# Designing a minibinder against endoribonuclease YbeY

A binder at this site had to cover greasy and aromatic side chains while accommodating the charged and polar groups among them. Burying nonpolar surface is generally favorable, but stripping water from a polar group is costly unless a new partner replaces it. The target was endoribonuclease YbeY from Alphaproteobacteria, and the binder was a four-helix protein of 75 residues. All structures and binding changes described here came from computer prediction, and none was measured in the lab.

Target sequence: MRLINFNSDINITLLEPRWNSNSISMIRKILKVCNLQRYGVSIVLSNDKQIQYLNCKWKGKNKPTNVLSFPQDRIISNSNFKKNYLGDIILAYQTLKKEATFGNLSFIHHMSHLLIHGILHLKGYDHDNKINEKVMQTEEIRILKILNIYNPYKHYRQI

Starting binder: MTELEKRAVKIYNKKVELFANGDFEELDKYIKETDEETKKREPGLSALDMVKIAIRAGAGNGLSALILRIVSVLI

Co-folded model of the target and the binder:
């Protein structure tokens, strides 16, 4: 396990060594663009086994997934966190790599989309109905455009 | 730090270590054992209370919500 401190309230925990420095560099850019230097957040760069354990315990689904977001419980918000701690985001290397390969996507671009998706969940965005889904996707597209990453939702319209 | 705070921090850090190493069978056993120990030594405190104590005492940056979710499901 390797901890990388971005600042006193933002850290990256490297649990899967196959995540490389290019991923970490892009994550730093995303945190700046999402204006997260004013918040606390933890980003966990993990594997399918670790995310599967959490997906099983939290959602009852005994399988890997690409990303999980864990908002800070309001009961803990009065703890020693110095500001509004948003929570934890965990990414699974193997699932992301498979999805990027099958979608003919850059691994870094796919990772960036999923991390932004997780960040927006921590900020209270949701996709529980079509209106909330559109609002969330619009925000994802806007942030990705700042990073020079194409709209990941375009291929759904080009049937 | 109080003895309760020291124990809470130790339990929290060990859960993080076992999770990080992928020792999930040992993690499940450790959770069960420490919950039983807490029930005997600190009647009236839940596993969630122990996580809160550890975080307030300054245990581990960055995985607090993750560990909270693990503990909450198993109780």
């Amino acid at each position: 396990m390797r901890l990388i401190n971005f600042n006193s309230d933002i850290n990256i925990t490297l649990l899967e060594p196959r995540w490389n420095s290019n991923s970490i560099s892009m994550i730093r850019k995303i945190l700046k663009v999402c204006n997260l230097q004013r918040y606390g957040v933890s980003i966990v760069l993990s594997n399918d086994k670790q995310i599967q354990y959490l997906n099983c315990k939290w959602k009852g689904k005994n399988k890997p997934t690409n990303v999980l977001s864990f908002p800070q419980d309001r009961i803990i918000s009065n703890s020693n966190f110095k500001k509004n701690y948003l929570g934890d985001i965990i990414l699974a290397y193997q699932t992301l790599k498979k999805e990027a390969t099958f979608g003919n996507l850059s691994f870094i671009h796919h990772m960036s989309h999923l991390l932004i998706h997780g960040i927006l969940h921590l900020k209270g965005y949701d996709h529980d109905n079509k209106i909330n889904e559109k609002v969330m996707q619009t925000e994802e597209i806007r942030i990705l455009k700042i990073l020079n990453i194409y709209n990941p939702y375009k291929h759904y319209r080009q049937i | 730090m109080t003895e309760l705070e020291k124990r809470a921090v130790k339990i929290y850090n060990k859960k993080v270590e076992l999770f990080a190493n992928g020792d999930f069978e040992e993690l499940d056993k450790y959770i069960k054992e420490t919950d039983e120990e807490t029930k005997k030594r600190e009647p009236g405190l839940s596993a969630l209370d122990m996580v809160k104590i550890a975080i307030r005492a300054g245990a581990g940056n960055g995985l607090s919500a993750l560990i909270l979710r693990i503990v909450s499901v198993l109780i």

The target offered a helical face (Lys49, Gln50, Tyr53, Leu54, Lys57, Trp58), strand residues (Ser42, Val44, Phe70, Asp88, Ile90) and loop residues (Met1, Leu15, Ile75, Ile76, Phe81). Each candidate carried two binder mutations and was compared with the parent, the best design up to that point. The starting binder was the first parent.

1. Phe24Met+Arg69Val was predicted to leave binding about the same. In helix 2, methionine kept the phenylalanine's contacts with target Lys49, Gln50 and Tyr53. In helix 4, valine gave up the arginine's contacts with target Trp58 and Phe70 and its hydrogen bond to the target's Pro71 backbone. The binder repositioned, and neither original side chain appeared indispensable. The parent was kept.

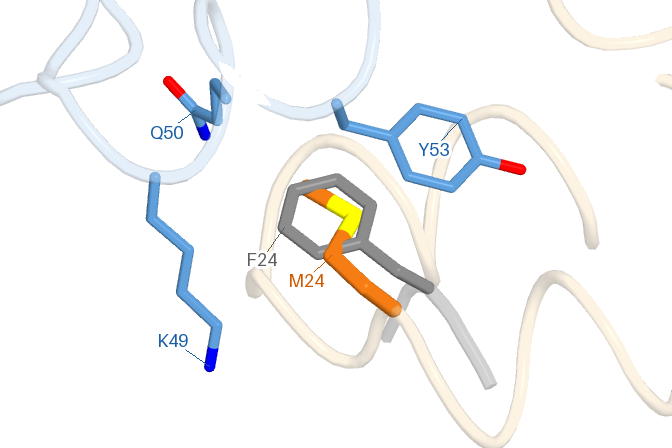
Phe24Met beside target Lys49, Gln50 and Tyr53, with the old side chain in gray, the new one in orange and target residues in blue. Each close-up shows one of several predicted models, with close polar atoms joined by dashes; the description keeps to bonds found in a majority of the models.

2. Gly22Gln+Glu25Asp was predicted to boost binding. Loop residue Gly22 had only grazed target Gln50, whereas glutamine lay against both Lys49 and Gln50. Position 25, in helix 2, had no lasting contact in either form. A polar side chain covering a polar patch was the likelier source of the gain, though the mutations were not separated. This candidate became the parent.

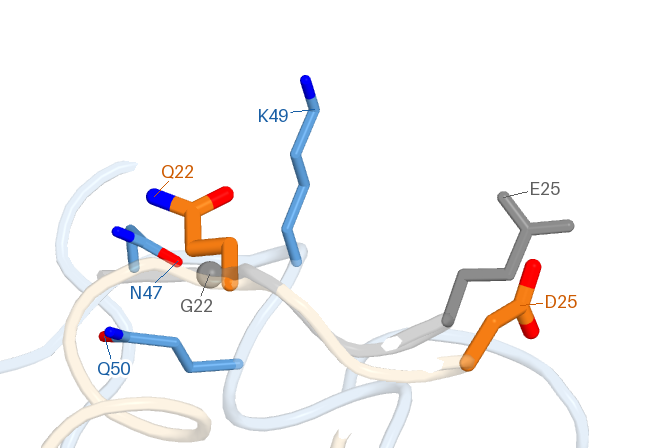
Gly22Gln+Glu25Asp, shown with target Asn47, Lys49 and Gln50.

3. Ile55Thr+Asn61Tyr was predicted to diminish binding sharply. In helix 3, Ile55 had touched target Ile76 and Phe81; threonine kept Phe81 and made a backbone hydrogen bond to target Asn80. Loop residue Asn61 had also touched Phe81, but tyrosine found no stable partner. The binder moved, losing backbone hydrogen bonds to target Ser42 and Asp88. Either reduced nonpolar contact or a bulkier loop could have been responsible.

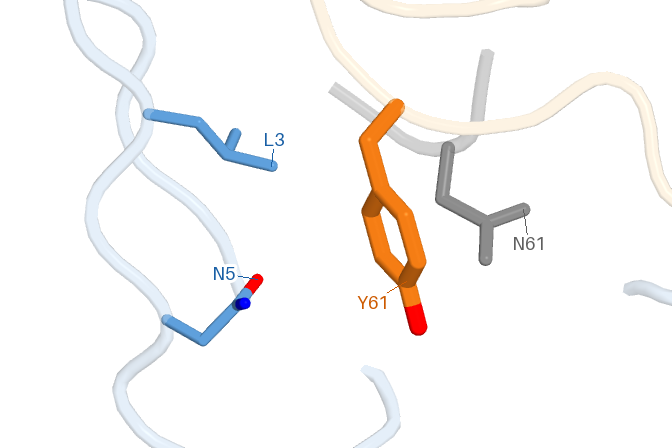
Asn61Tyr with target Leu3 and Asn5, the old binder superimposed on the new pose.

4. For Lys15Gln+Ala20Val, the prediction was a boost in binding. Both positions lay in helix 1, with 15 making no persistent contact. Valine, like alanine, touched target Met1 and hydrogen-bonded through its backbone to Gln50. Elsewhere, binder Leu63 gained contacts with target Met1 and Leu15, and binder Arg56 bonded to the target's Asn78 backbone. The larger valine may have tightened a nonpolar cluster, but its share was not isolated. This candidate became the parent.

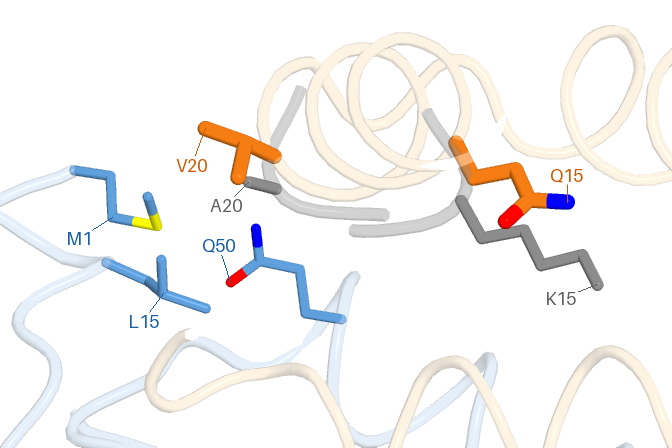
Ala20Val+Lys15Gln, shown with target Met1, Leu15 and Gln50.

5. Val16Phe+Val20Ala was predicted to diminish binding. Phenylalanine in helix 1 still touched target Met1, but the restored alanine no longer did. The binder shifted, and its Leu63 lost target Met1 and Leu15. This fitted the idea that Val20 supported the cluster, although the bulk of Phe16 could also have disturbed it.

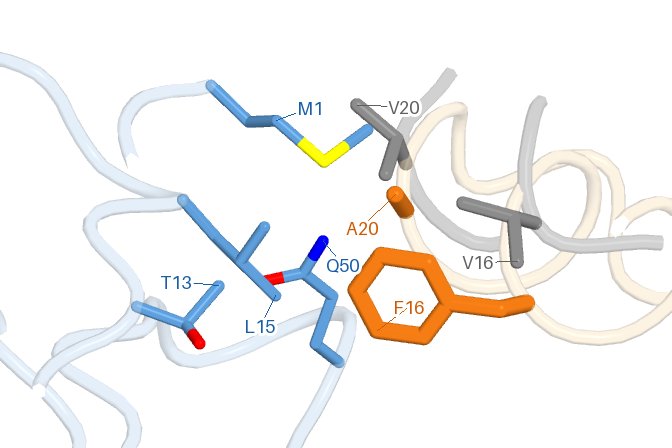
Val20Ala+Val16Phe, shown with target Met1, Thr13, Leu15 and Gln50.

6. A large drop in binding was predicted for Leu63Glu+Val73Tyr, both in helix 4. Leu63 had nestled among target Met1, Thr13, Leu15 and Val44, and Val73 had touched target Trp58. Neither replacement held a contact, and the binder was displaced. A carboxylate is costly to bury in mostly nonpolar surroundings, making Glu63 a plausible cause, though the tyrosine may have contributed.

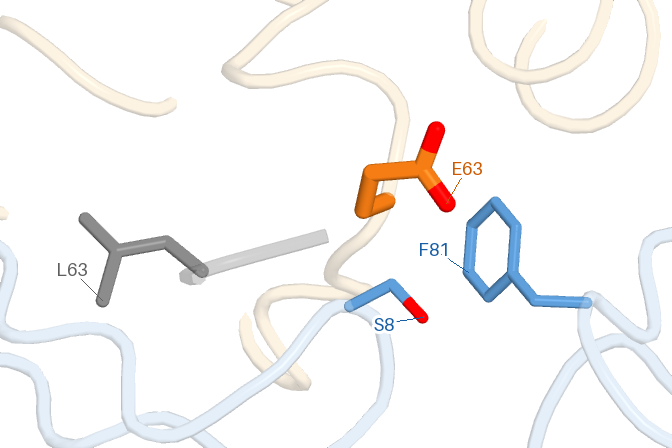
Leu63Glu with target Ser8 and Phe81, the old binder superimposed on the new pose.

7. Val16Glu+Leu66Ile made little difference to predicted binding. Glutamate only brushed target Met1, which valine had rested against. In helix 4, isoleucine kept the leucine's contacts with target Asp88 and Ile90 and exchanged Phe70 for Val44 and Leu54. This largely nonpolar pocket apparently accepted either isomer. Candidate 4 remained the parent.

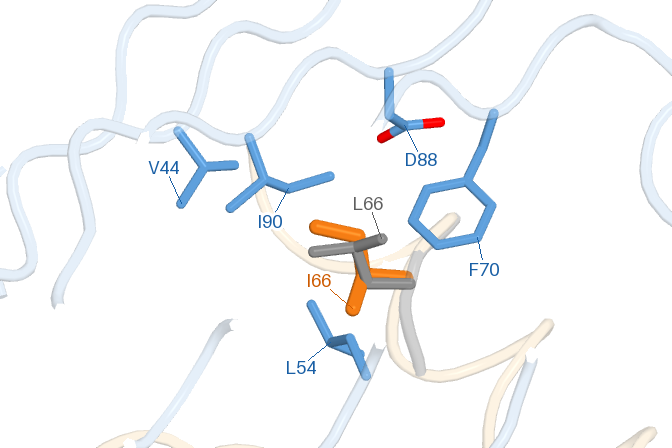
Leu66Ile among target Val44, Leu54, Phe70, Asp88 and Ile90.

8. Phe19Tyr+Phe24Tyr was predicted to diminish binding. Phe19, in helix 1, had touched target Gln50, Tyr53 and Leu54 and made a backbone hydrogen bond to Gln50; tyrosine retained only Tyr53. Tyr24 kept all the contacts of Phe24. The losses pointed toward position 19, where an added hydroxyl may have fitted poorly beside the target's leucine.

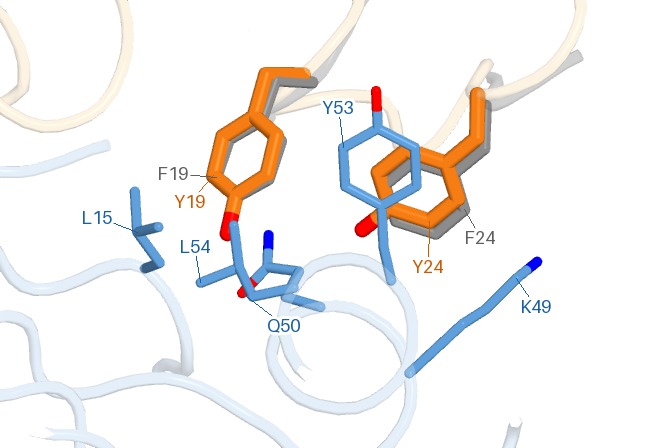
Phe19Tyr+Phe24Tyr against target Leu15, Lys49, Gln50, Tyr53 and Leu54.

9. With Gln22Tyr+Leu63Ile, predicted binding held steady. Tyr22 kept target Lys49 and Gln50 and added a hydrogen bond to Asn47, while the backbone bonds from binder residues 19 and 20 to Gln50 disappeared, perhaps offsetting it. Ile63 preserved the leucine's contacts with target Met1, Thr13, Leu15 and Val44, suggesting that nonpolar character mattered more there than exact branching.

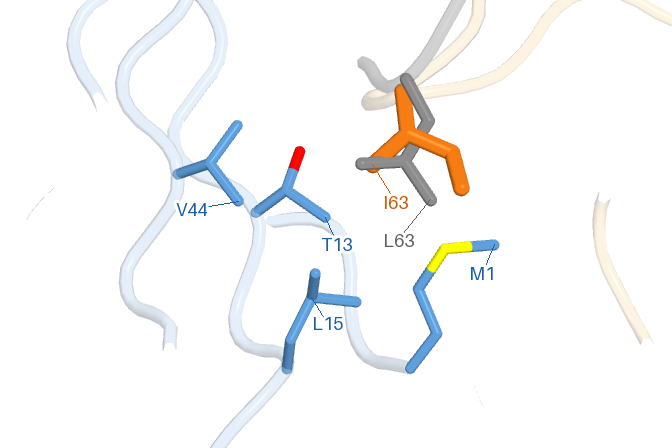
Leu63Ile among target Met1, Thr13, Leu15 and Val44.

10. Binding was predicted to diminish with Phe19Ile+Leu66Val. Ile19 kept its backbone bond to target Gln50 but lost the ring's contacts with Gln50, Tyr53 and Leu54. Val66 retained target Phe70, Asp88 and Ile90, adding Leu54 and a backbone bond to Asp88. Loss of the broad aromatic face at 19 was therefore the more likely cause.

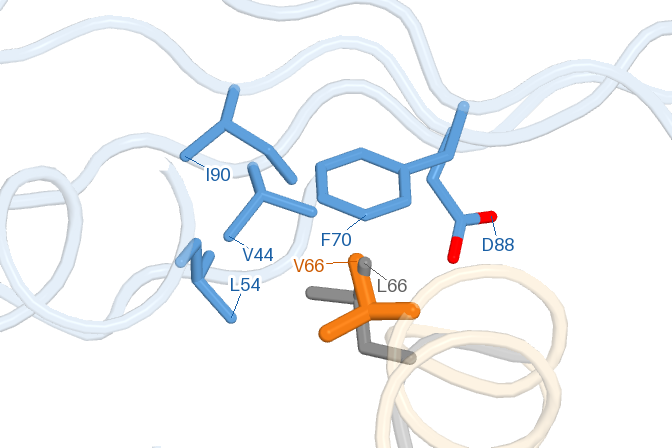
Leu66Val among target Val44, Leu54, Phe70, Asp88 and Ile90.

11. Phe24Tyr+Ala65Val was predicted to diminish binding. Tyr24 again preserved the old contacts. In helix 4, Ala65 had touched only target Phe81, whereas valine also reached Ile76, Tyr85 and Asp88. Meanwhile, binder residues 19 and 20 lost their backbone bonds to target Gln50. The wider reach brought no net benefit, possibly because a branched side chain crowded this spot.

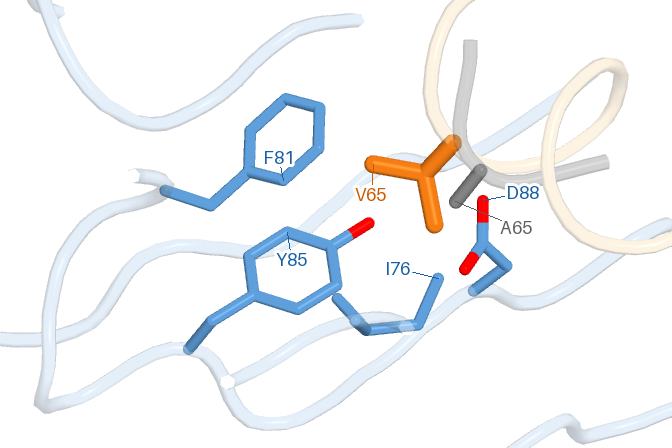
Ala65Val beside target Ile76, Phe81, Tyr85 and Asp88.

12. Asn21Ser+Leu66Ile left predicted binding essentially unchanged. Position 21, in helix 1, stayed clear of the target. Ile66 touched target Leu54 and Ile90, whereas leucine had touched Phe70, Asp88 and Ile90. Ile90 was thus the recurring nonpolar partner for every residue tried at 66.

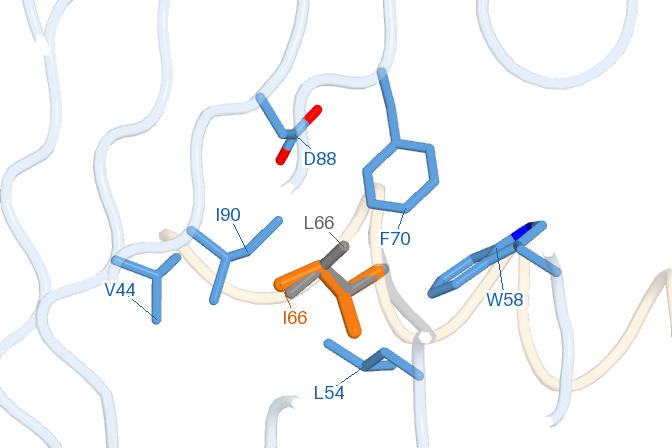
Leu66Ile with target Val44, Leu54, Trp58, Phe70, Asp88 and Ile90.

13. No clear change in binding was predicted for Arg56Gln+Ile70Leu. In helix 3, glutamine lost the arginine's hydrogen bond to the target's Asn78 backbone and only skimmed Asn80. In helix 4, leucine kept target Tyr53 and traded Leu54 for Lys57. The arginine's bond seemed to be worth little, perhaps because water competed for it.

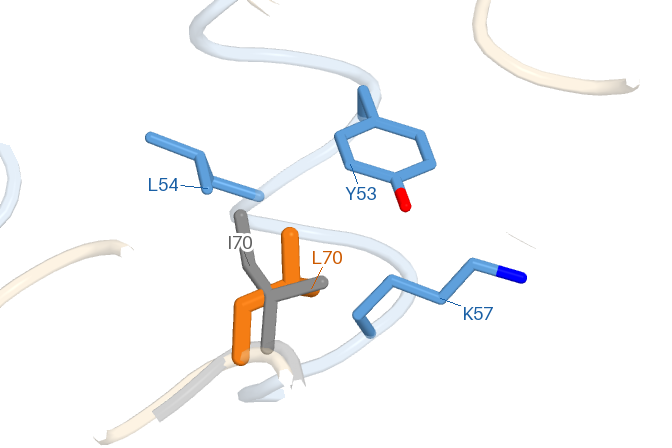
Ile70Leu against target Tyr53, Leu54 and Lys57.

14. Gln22Trp+Asn61Met was predicted to diminish binding greatly. Trp22 touched target Asn47 and Gln50 but lost Lys49. Asn61 had scarcely met the target's Met1, whereas methionine lay against target Tyr85 and bonded to it through the backbone. The binder shifted, pulling its Phe19 off target Gln50 and Tyr53. Both replacements of Asn61 had now accompanied large losses, hinting at a role in shaping the loop, although the bulky tryptophan could not be excluded.

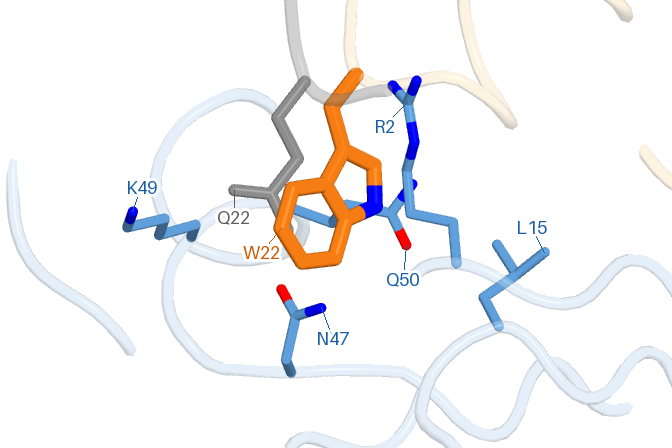
Gln22Trp with target Arg2, Leu15, Asn47, Lys49 and Gln50.

15. Gln22Glu+Asp28Glu was predicted to be neutral for binding. Glu22 kept target Lys49 and Gln50 and formed hydrogen bonds to Asn47 and Gln50. In helix 2, Glu28 reproduced the aspartate's hydrogen bond to target Tyr53 and salt bridge with Lys57, so either acid seemed to serve. Binder Phe19 lost target Tyr53, and residues 19 and 20 lost their backbone bonds to Gln50, possibly cancelling any gain.

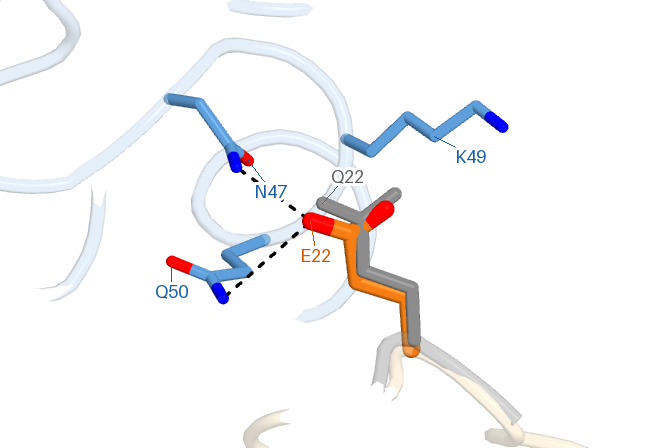
Gln22Glu beside target Asn47, Lys49 and Gln50.

16. Predicted binding barely moved with Gly62Ser+Arg69Leu. Serine lost the loop glycine's backbone bond to target Ser42 and made only glancing contacts. Leu69 kept target Trp58 and Phe70 but gave up Ile76, the bond to Pro71 and a salt bridge with Asp73. As in candidate 1, the binder repositioned and tolerated losing the arginine. Binder Leu63 also lost target Met1 and Thr13, and the contacts did not clearly explain why so much change cost so little.

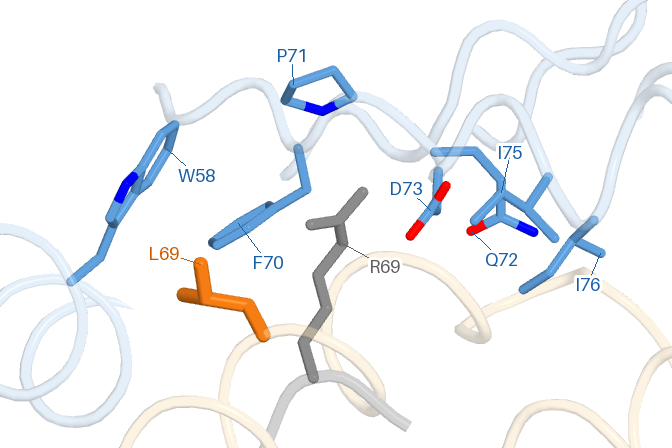
Arg69Leu with target Trp58, Phe70, Pro71, Asp73 and Ile76.

17. Phe24Tyr+Val73Lys was predicted neither to boost nor to diminish binding. Tyr24 kept target Lys49, Gln50 and Tyr53. Lys73 touched target Trp58 as valine had, presumably through its hydrocarbon stem. Tyrosine at 24 was thus tolerable here, which placed more suspicion on Phe19Tyr in candidate 8 and Ala65Val in candidate 11.

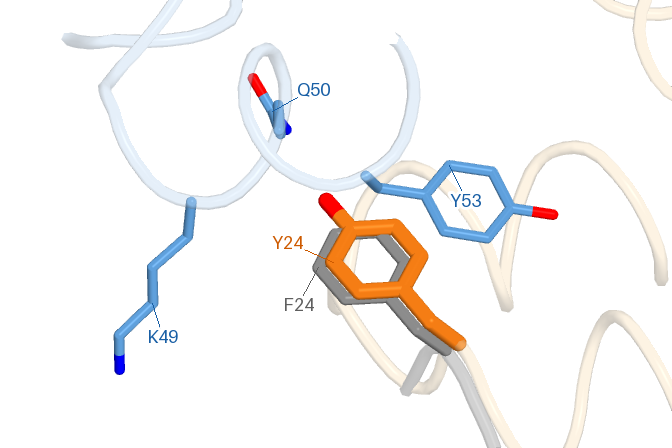
Phe24Tyr against target Lys49, Gln50 and Tyr53.

18. Thr34Ser+Ser72Asp had no appreciable effect on predicted binding. Position 34, in helix 2, remained off the interface. In helix 4, aspartate touched target Ile75 just as serine had. Its charge was presumably tolerated because it could stay hydrated at the rim of the site.

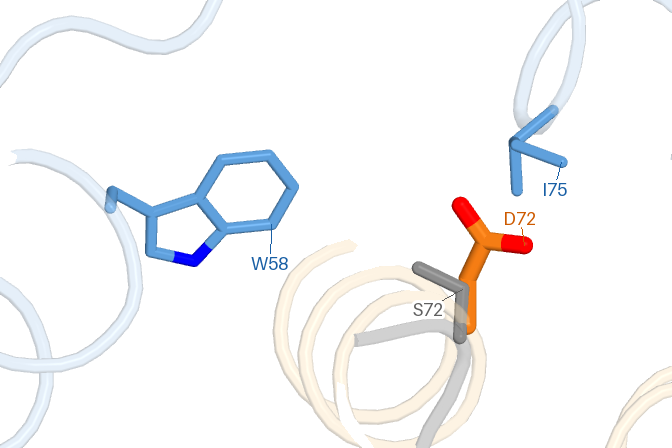
Ser72Asp near target Trp58 and Ile75.

19. Phe24Trp+Leu74Glu was predicted to diminish binding. Trp24 kept target Gln50 and Tyr53 but lost Lys49. In helix 4, glutamate replaced the leucine's nonpolar contact with target Lys57 by a salt bridge. Binder Asp28 no longer rested against target Tyr53, and binder Leu66 lost Ile90. The indole may have been too large, or the ion pair may have been a poor exchange for nonpolar contact.

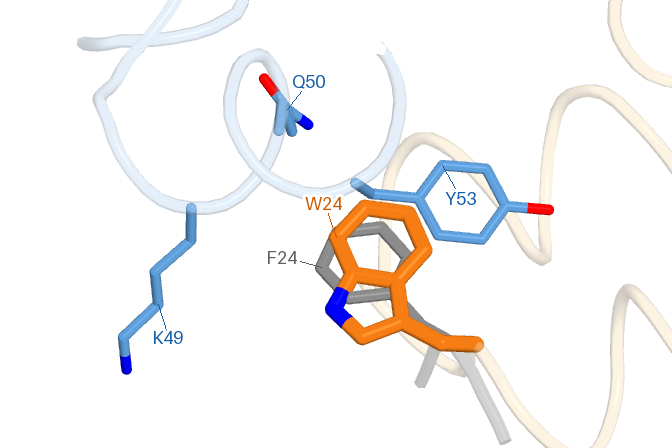
Phe24Trp against target Lys49, Gln50 and Tyr53.

The best design overall was candidate 4, carrying Lys15Gln+Ala20Val+Gly22Gln+Glu25Asp. It was predicted to bind far better than the starting binder, with a confidently modelled interface.

Final binder: MTELEKRAVKIYNKQVELFVNQDFDELDKYIKETDEETKKREPGLSALDMVKIAIRAGAGNGLSALILRIVSVLI

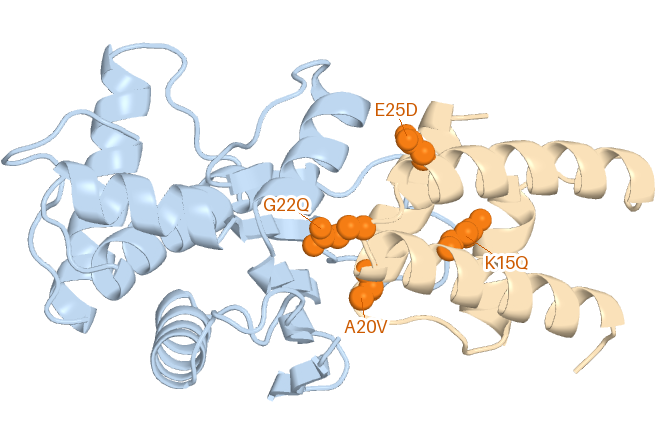
The final complex, with the target in pale blue, the binder in pale orange and side chains that differ from the start as orange spheres.

Because mutations came in pairs, the preferences of single positions remained inferences. On the target's helical face, the predictions favored phenylalanine at binder position 19, against Gln50, Tyr53 and Leu54. Beside it they favored phenylalanine, methionine or tyrosine at 24, and glutamine, glutamate or tyrosine at 22, over target Lys49 and Gln50. An acid at 28 paired with target Tyr53 and Lys57, while isoleucine or leucine at 70 and leucine at 74 covered more of that face.

Around target Met1, Leu15 and Val44, the predictions favored a nonpolar cluster of valine at binder position 20 and leucine or isoleucine at 63. Leucine or isoleucine at 66 suited the pocket by target Ile90, with a small alanine at 65 and the original asparagine at 61. Positions 56, 69 and 72 were more forgiving.

The predictions argued against a charge at 63, larger side chains at 61 or 65, and replacing Phe19. They also cast doubt on tryptophan at 22 or 24, phenylalanine at 16, threonine at 55, tyrosine at 73 and glutamate at 74. Overall, they favored well-fitted nonpolar contacts with a polar rim, and extra hydrogen bonds or salt bridges did not reliably boost predicted binding.